Client: The target is a DUF1566 domain-containing protein from Pseudomonadota, and the site is a patch of strands and neighboring loops.

The target sequence: MGEYMQIRGMLQDGEEYAGLILGKEEPDYHLVLLPGDSSDVSWPTAVDWASGHGGALPTRRELALLFANLRESFERNWYWSSEPHATRAQLVWGQNFASGIQTIYGRPYRGHARAIRRISTAA

The starting minibinder, 92 residues long: SLTREQQLRIFEKLVPVMPVVLNEKEMLEVYDVIDELEAKPEVTLEDVKEAMLKVFKKIYERKKANGEIDPEKEKAFKEVREKMLEIFKEFE

The predicted pose of the binder on its target:
């Protein structure tokens, strides 16, 4: 409870707290959704855009948490993740924010992008 | 003759027209069709049209058989075919 209030105090303007991600064999961390969005961009462009915003594209787990907790902050469109498909690396995972279904598209596909950053629970 | 990039652009426009969301397995089926087309020495717009309509119909029929299609959305599939044909015209 106290850490939740502390994390909210660490947010910059336009950032939204998405929740705790359990790290399993890594430390837990807090997920923060950054302001701004990009539409109709290829995956390489989305990666560069997120980096330029001071963050990264979310992982599949992070997209699932975003859909569960911050769905209203997204358009009802398909959003890129940071994760290529395990056996078909030219295809990349993302999530439909209308249905919640995670699917894959080729890197040239024009999807939507949002950026996140992570706040460690350690220290 | 259509390049792989042109084939992917057509596919990219067709998927959102579907009134149902394709999952990972179904999207892999579609990309496999594109890979098979690219293996041919020459790929025409008609080749792409036949292959894409076939794979989307196959996916639809399987979803329907599995109870994954809302009966009220079956009307939307009449419109889907016409919308897809309109998209193909953009590449003629």
């Amino acid at each position: 409870m106290g850490e939740y209030m502390q994390i909210r105090g660490m947010l910059q303007d336009g950032e939204e707290y998405a929740g705790l991600i359990l790290g399993k064999e890594e430390p837990d961390y807090h997920l923060v959704l950054l302001p701004g969005d990009s539409s109709d961009v290829s995956w390489p462009t989305a990666v560069d855009w997120a980096s330029g915003h001071g963050g990264a594209l979310p992982t599949r787990r992070e997209l699932a948490l975003l859909f569960a907790n911050l769905r209203e902050s997204f358009e009802r469109n398909w959003y890129w993740s940071s994760e290529p498909h395990a056996t078909r690396a030219q295809l990349v995972w993302g999530q439909n924010f209308a249905s919640g279904i995670q699917t894959i598209y080729g890197r040239p596909y024009r999807g939507h992008a949002r950026a996140i950053r992570r706040i460690s629970t350690a220290a | 003759s259509l390049t792989r990039e042109q084939q992917l652009r057509i596919f990219e426009k067709l998927v959102p027209v579907m009134p149902v969301v394709l999952n990972e397995k179904e999207m892999l089926e579609v990309y496999d069709v594109i890979d098979e087309l690219e293996a041919k020495p020459e790929v025409t717009l008609e080749d792409v049209k036949e292959a894409m309509l076939k794979v989307f119909k196959k996916i639809y029929e399987r979803k329907k058989a599995n109870g994954e299609i809302d009966p009220e959305k079956e009307k939307a599939f009449k419109e889907v075919r016409e919308k897809m044909l309109e998209i193909f015209k953009e590449f003629e």

How do they meet?

Consultant: All structures here are computed, and every gain or loss in binding is a model's judgment of the interface, not a measurement. From binder helix 1, E12, V15 and V21 touch target Y109, Y105 and I101 respectively. Helix 2 covers target H85, L91, W93 and I104, while its D32 and D35 form salt bridges with target R88.

Client: What does E12I do in helix 1?

Consultant: It is predicted to weaken binding greatly. Isoleucine still meets target Y109, as glutamate does, but the binder shifts and loses packing against target I101 and H85. A branched hydrophobic chain may fit poorly here.

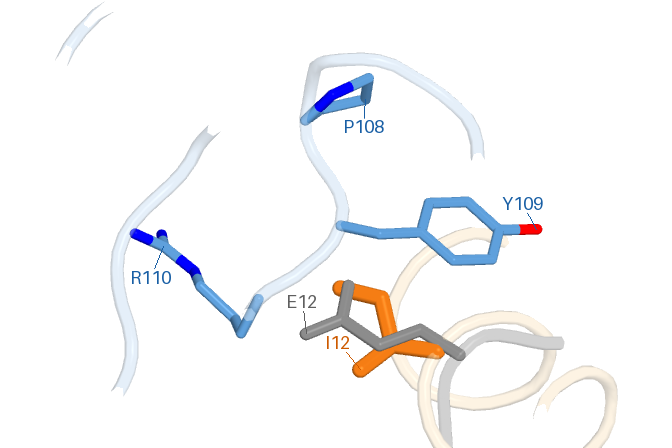
E12I beside target P108, Y109 and R110, with the old side chain gray, the new orange and the target blue. Throughout, dashed lines are the polar contacts of just the one model drawn; a bond that most other predictions lack is treated as absent in the text.

Client: And L28F with D32N, in helix 2?

Consultant: Predicted binding is far weaker. Originally, L28 rests against target I104 and D32 pairs with target R88; this candidate has no reliable placement. Added bulk or lost charge could be responsible.

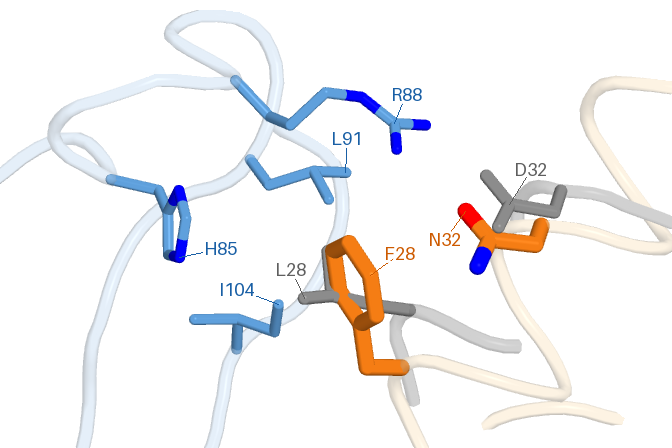
L28F and D32N overlaid on the earlier pose, near target R88 and I104.

Client: How about E12Y with the loop change N23Q?

Consultant: Together they are expected to weaken binding. Tyrosine reaches target R110 as well as Y109, while position 23 loses its faint touch on target T103. The binder shifts, gaining packing on target Y105 and Y109 but giving some up at I101 and I104. Neither change can be singled out.

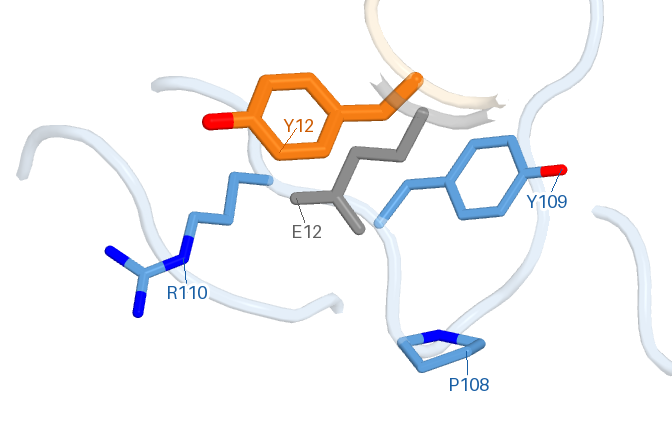
E12Y near target P108, Y109 and R110.

Client: What happens with Y31H in helix 2?

Consultant: This is predicted to strengthen binding, and it becomes the best design so far. Both rings touch target L91, but histidine packs against target I104 and hydrogen-bonds to its backbone, replacing tyrosine's contacts with Y105 and G106. The smaller ring may let the binder settle differently: binder L8 and F11 now reach target Y109, though some packing elsewhere is lost, including at target I101.

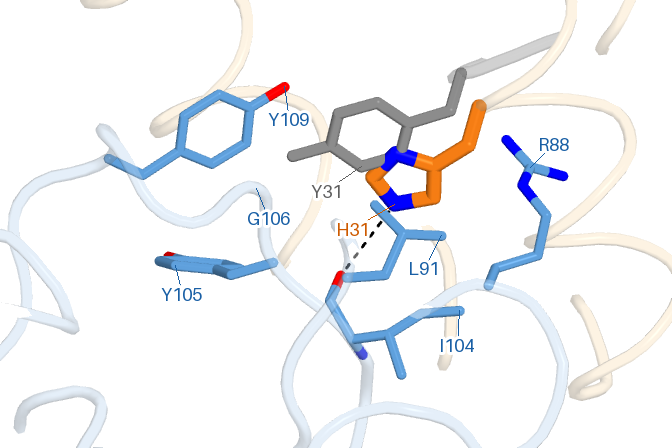
Y31H among target L91, I104, Y105 and G106.

Client: Keeping H31, what about E12Q?

Consultant: Binding is modelled as weaker. In the best design so far, E12 forms a salt bridge with target R110. Glutamine keeps the hydrogen bond to that residue's backbone but lacks the charge, and a new bridge from binder R9 to target D40 apparently fails to compensate.

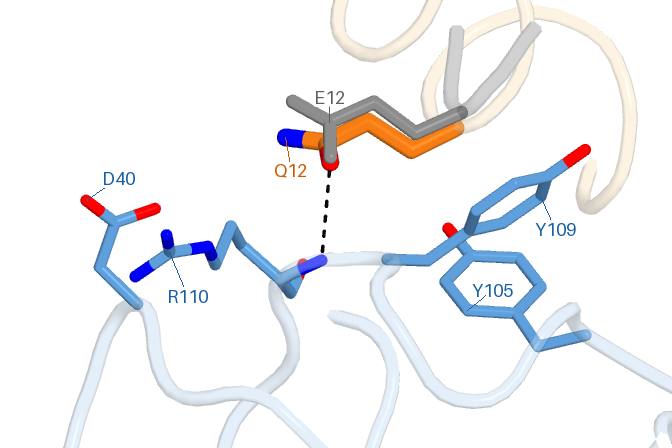
E12Q with target D40, Y105, Y109 and R110.

Client: Suppose R9Q, in helix 1, comes with H31R?

Consultant: The prediction is much weaker binding, with no dependable pose. R9 lies against the like-charged target R110, so glutamine might ease repulsion, but arginine at 31 may be too long for histidine's place beside target I104. Their effects cannot be separated.

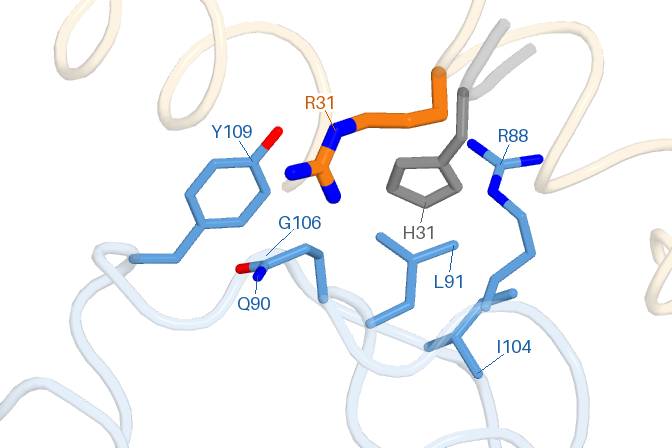
H31R overlaid on the earlier pose, near target R88, L91 and I104.

Client: What of L28I with D32A?

Consultant: That pair is predicted to weaken binding sharply, and its placement is uncertain. Alanine cannot keep the salt bridge to target R88, and isoleucine's earlier branching may disturb leucine's fit against target H85 and I104.

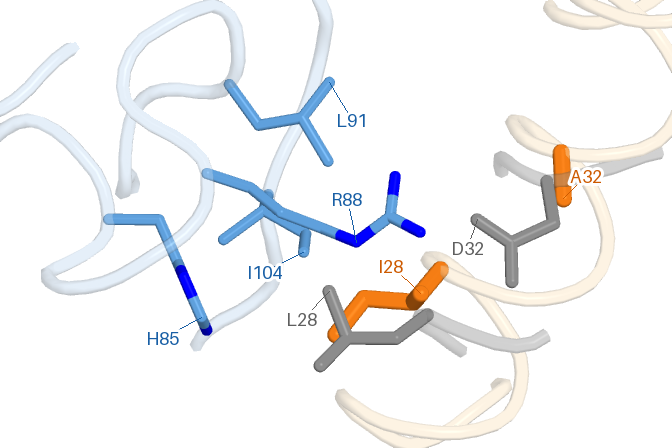
L28I and D32A near target H85, R88 and I104.

Client: How does H31V fare?

Consultant: Computed binding weakens greatly, and no trustworthy pose emerges. Valine's side chain cannot make histidine's hydrogen bond to target I104 and may be too short to pack against target L91.

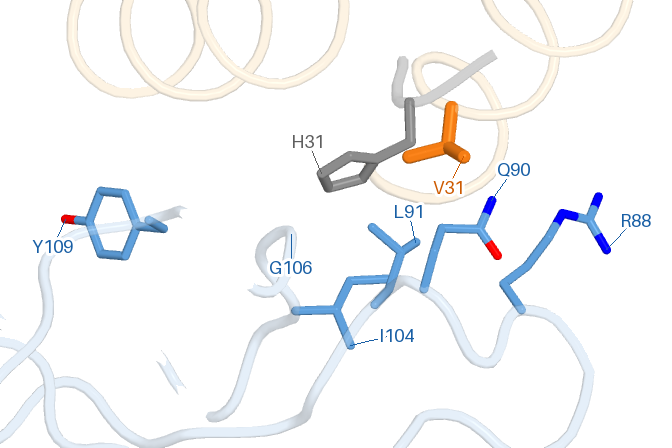
H31V beside target L91, I104 and G106.

Client: And H31D?

Consultant: It too is expected to weaken binding severely, leaving the pose unresolved. Aspartate probably pays a price for putting charge where histidine meets the hydrophobic target L91 and I104.

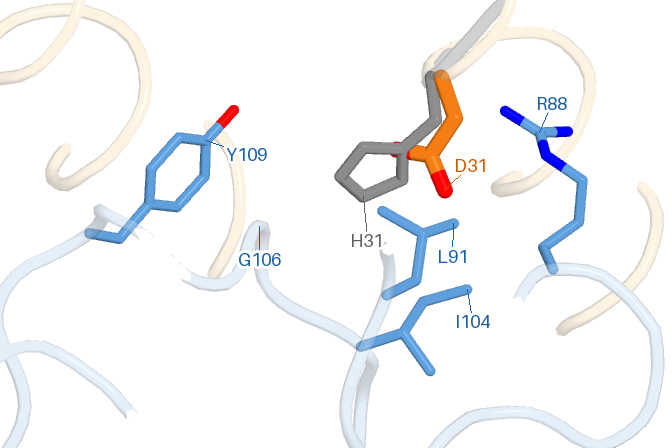
H31D overlaid on the earlier pose, near target L91 and I104.

Client: What if E12Y is paired with D35Q in helix 2?

Consultant: A large weakening of binding is predicted. Tyrosine still touches target R110 but loses the salt bridge and the hydrogen bond to its backbone. Glutamine only grazes target R88 and Q90, where aspartate pairs with R88. Removing both charge pairs plausibly explains the result.

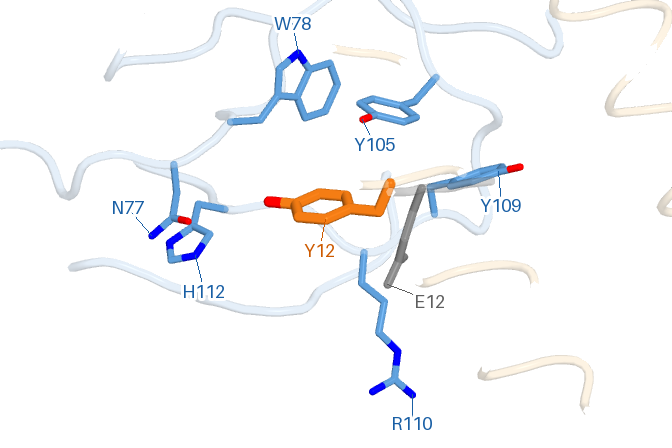
E12Y near target Y105, Y109 and R110.

Client: How about E24A with L28Y, both in helix 2?

Consultant: They are modelled to weaken binding greatly, with no clear docking position. Alanine cannot reproduce E24's hydrogen bond to target H85, and tyrosine may crowd leucine's space between target H85 and I104. Either could matter.

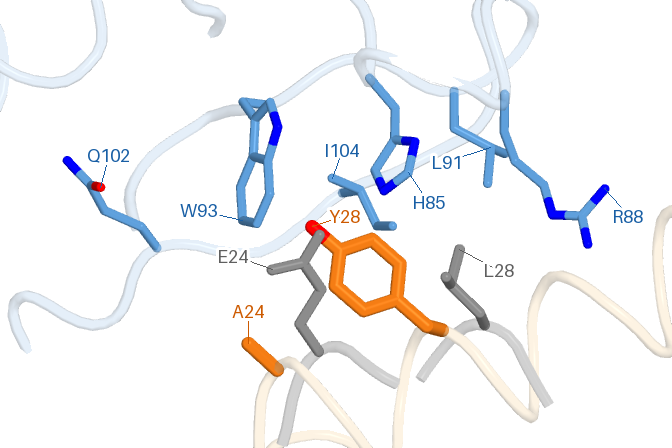
E24A and L28Y near target H85, W93 and I104.

Client: What does E24R do alone?

Consultant: Predicted binding becomes far weaker. Glutamate bonds to target H85 and lies against W93. A longer, positive chain presumably suits that spot poorly, though the pose is too uncertain to show how.

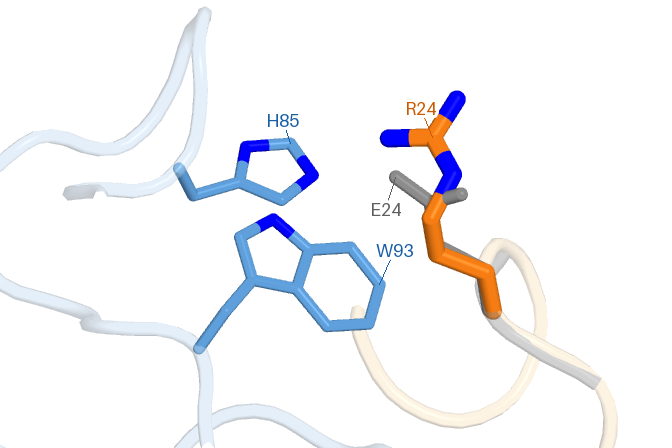
E24R overlaid on the earlier pose, beside target H85 and W93.

Client: And E24Q with L28A?

Consultant: This candidate is predicted to weaken binding markedly and cannot be placed reliably. Glutamine could in principle still bond to target H85, while alanine removes most of the side chain touching target I104, but the pair isolates neither effect.

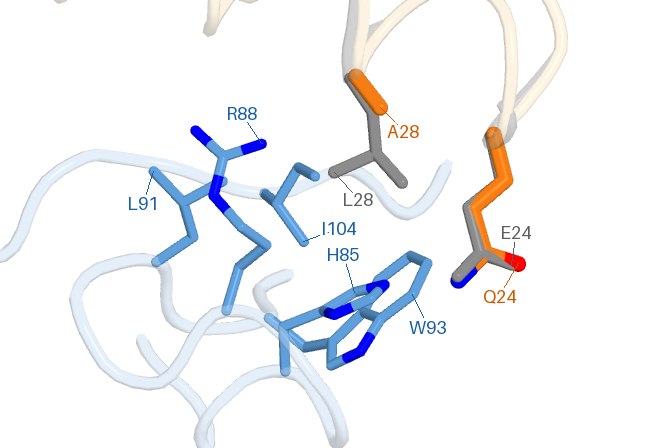
E24Q and L28A overlaid on the earlier pose, near target H85, W93 and I104.

Client: What about E24L?

Consultant: Expect weaker binding. Leucine keeps the contact with target W93 and adds T103, but the hydrogen bond to target H85 disappears, as does binder L28's packing there. Hydrophobic contact seems an incomplete substitute.

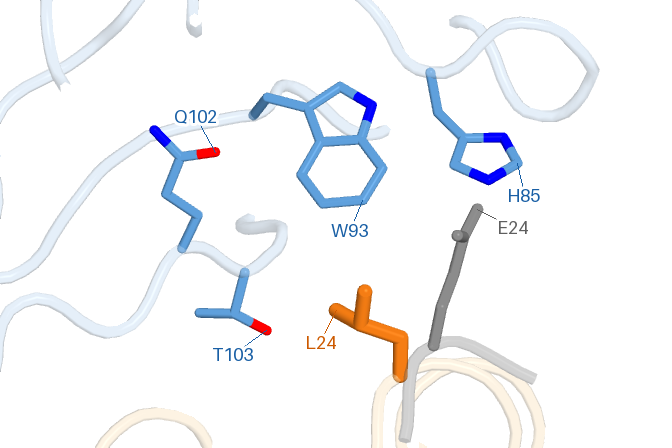
E24L with target H85, W93 and T103.

Client: How does R9E turn out?

Consultant: It is predicted to weaken binding greatly. The like-charge encounter with target R110 is gone, but glutamate finds no lasting partner. The binder shifts, regaining some starting contacts while its L8 and F11 leave target Y109. Arginine's packing against R110 may outweigh the repulsion.

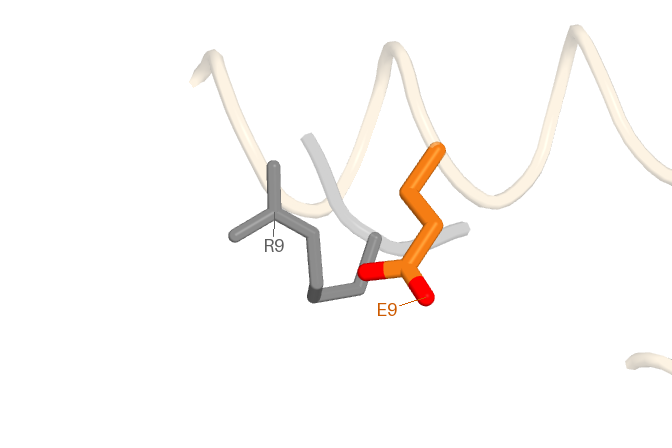
R9E with the old binder overlaid on the new pose and no target residue near enough to draw.

Client: And L28A by itself?

Consultant: That alone weakens modelled binding drastically, leaving no credible pose. Leucine's packing against target H85 and I104 therefore looks important, and its loss could suffice to explain the earlier result with E24Q.

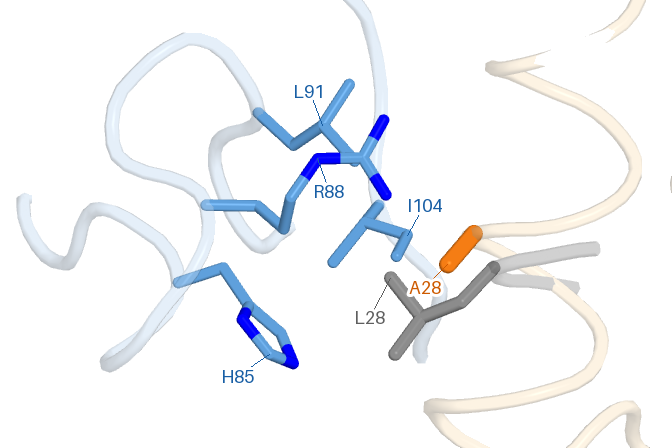
L28A overlaid on the earlier pose, near target H85 and I104.

Client: What about P16D, in helix 1, with D35E?

Consultant: The pair is predicted to strengthen binding, and both join H31 in the best design so far. Proline only packs against target Y105; aspartate also touches target W78 and hydrogen-bonds to N96 and Y105. E35 preserves the salt bridge to target R88. Binder V15 and V20 gain packing, although E12 loses its bridge to target R110. The new hydrogen bonds are a plausible cause, but neither change appears alone.

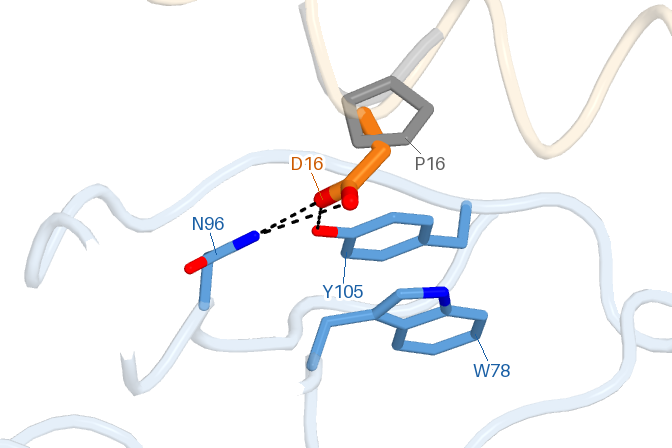
P16D among target W78, N96 and Y105.

Client: From there, what does P19F do in helix 1?

Consultant: Binding is expected to weaken substantially. Phenylalanine keeps proline's contact with target T103 and adds I101, but binder L8 and F11 lose target Y109, and E12 loses its bond to the backbone of target R110. The ring may pry the helix away.

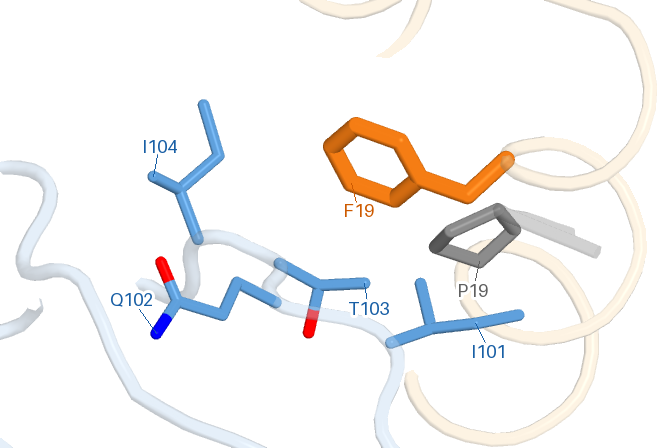
P19F beside target I101 and T103.

Client: And P19Y?

Consultant: Much weaker binding is again predicted, here without a convincing pose. Compact proline seems to fit against target T103 better than either aromatic ring.

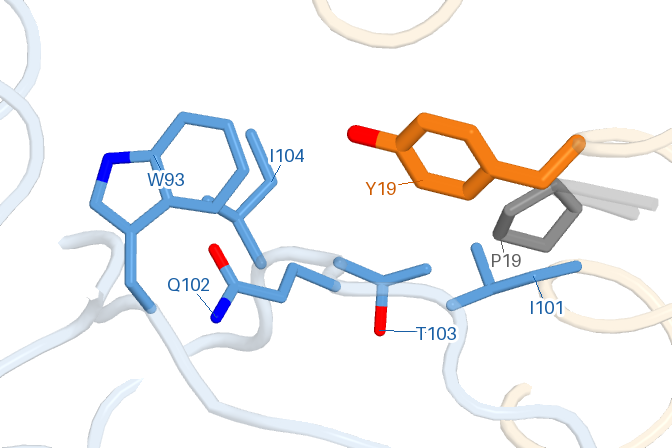
P19Y near target W93, I101 and T103.

Client: Which design is best overall?

Consultant: The one carrying P16D, Y31H and D35E. It is predicted to bind far more strongly than the start, with a confidently modelled interface.

Its sequence: SLTREQQLRIFEKLVDVMPVVLNEKEMLEVHDVIEELEAKPEVTLEDVKEAMLKVFKKIYERKKANGEIDPEKEKAFKEVREKMLEIFKEFE

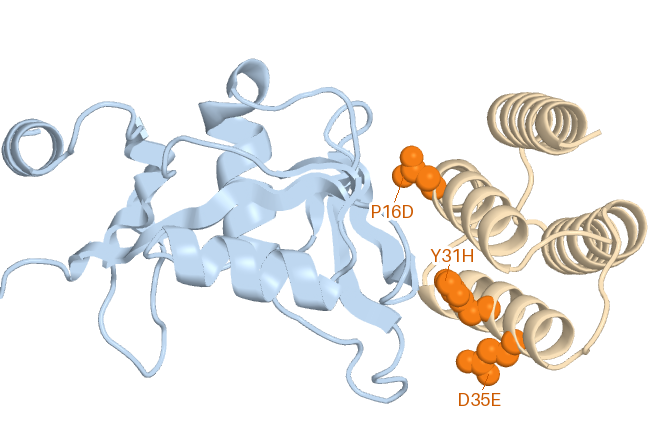
The final complex, with the target pale blue, the binder pale orange and side chains that differ from the start as orange spheres.

Client: So what does this target want from a binder?

Consultant: On binder helix 1, the predictions favor hydrophobic L8, F11 and V15 around target Y109, glutamate at 12 bonding to the backbone of target R110, and compact proline at 19. Aspartate at 16, favored together with E35, supplies hydrogen bonds to target N96 and Y105.

On helix 2, they favor glutamate at 24 for target H85, leucine at 28 against target H85 and I104, and histidine at 31 for both packing and a bond to the backbone of target I104. Acidic side chains at 32 and 35 pair with target R88, though their individual worth is not isolated.

They argue against aromatic rings at 19, shrinking L28, reversing the charge at 9 or 24, replacing E12, and putting valine or aspartate at 31. Above all, they favor keeping both helices seated, since a contact gained at one position can cost others along the helix.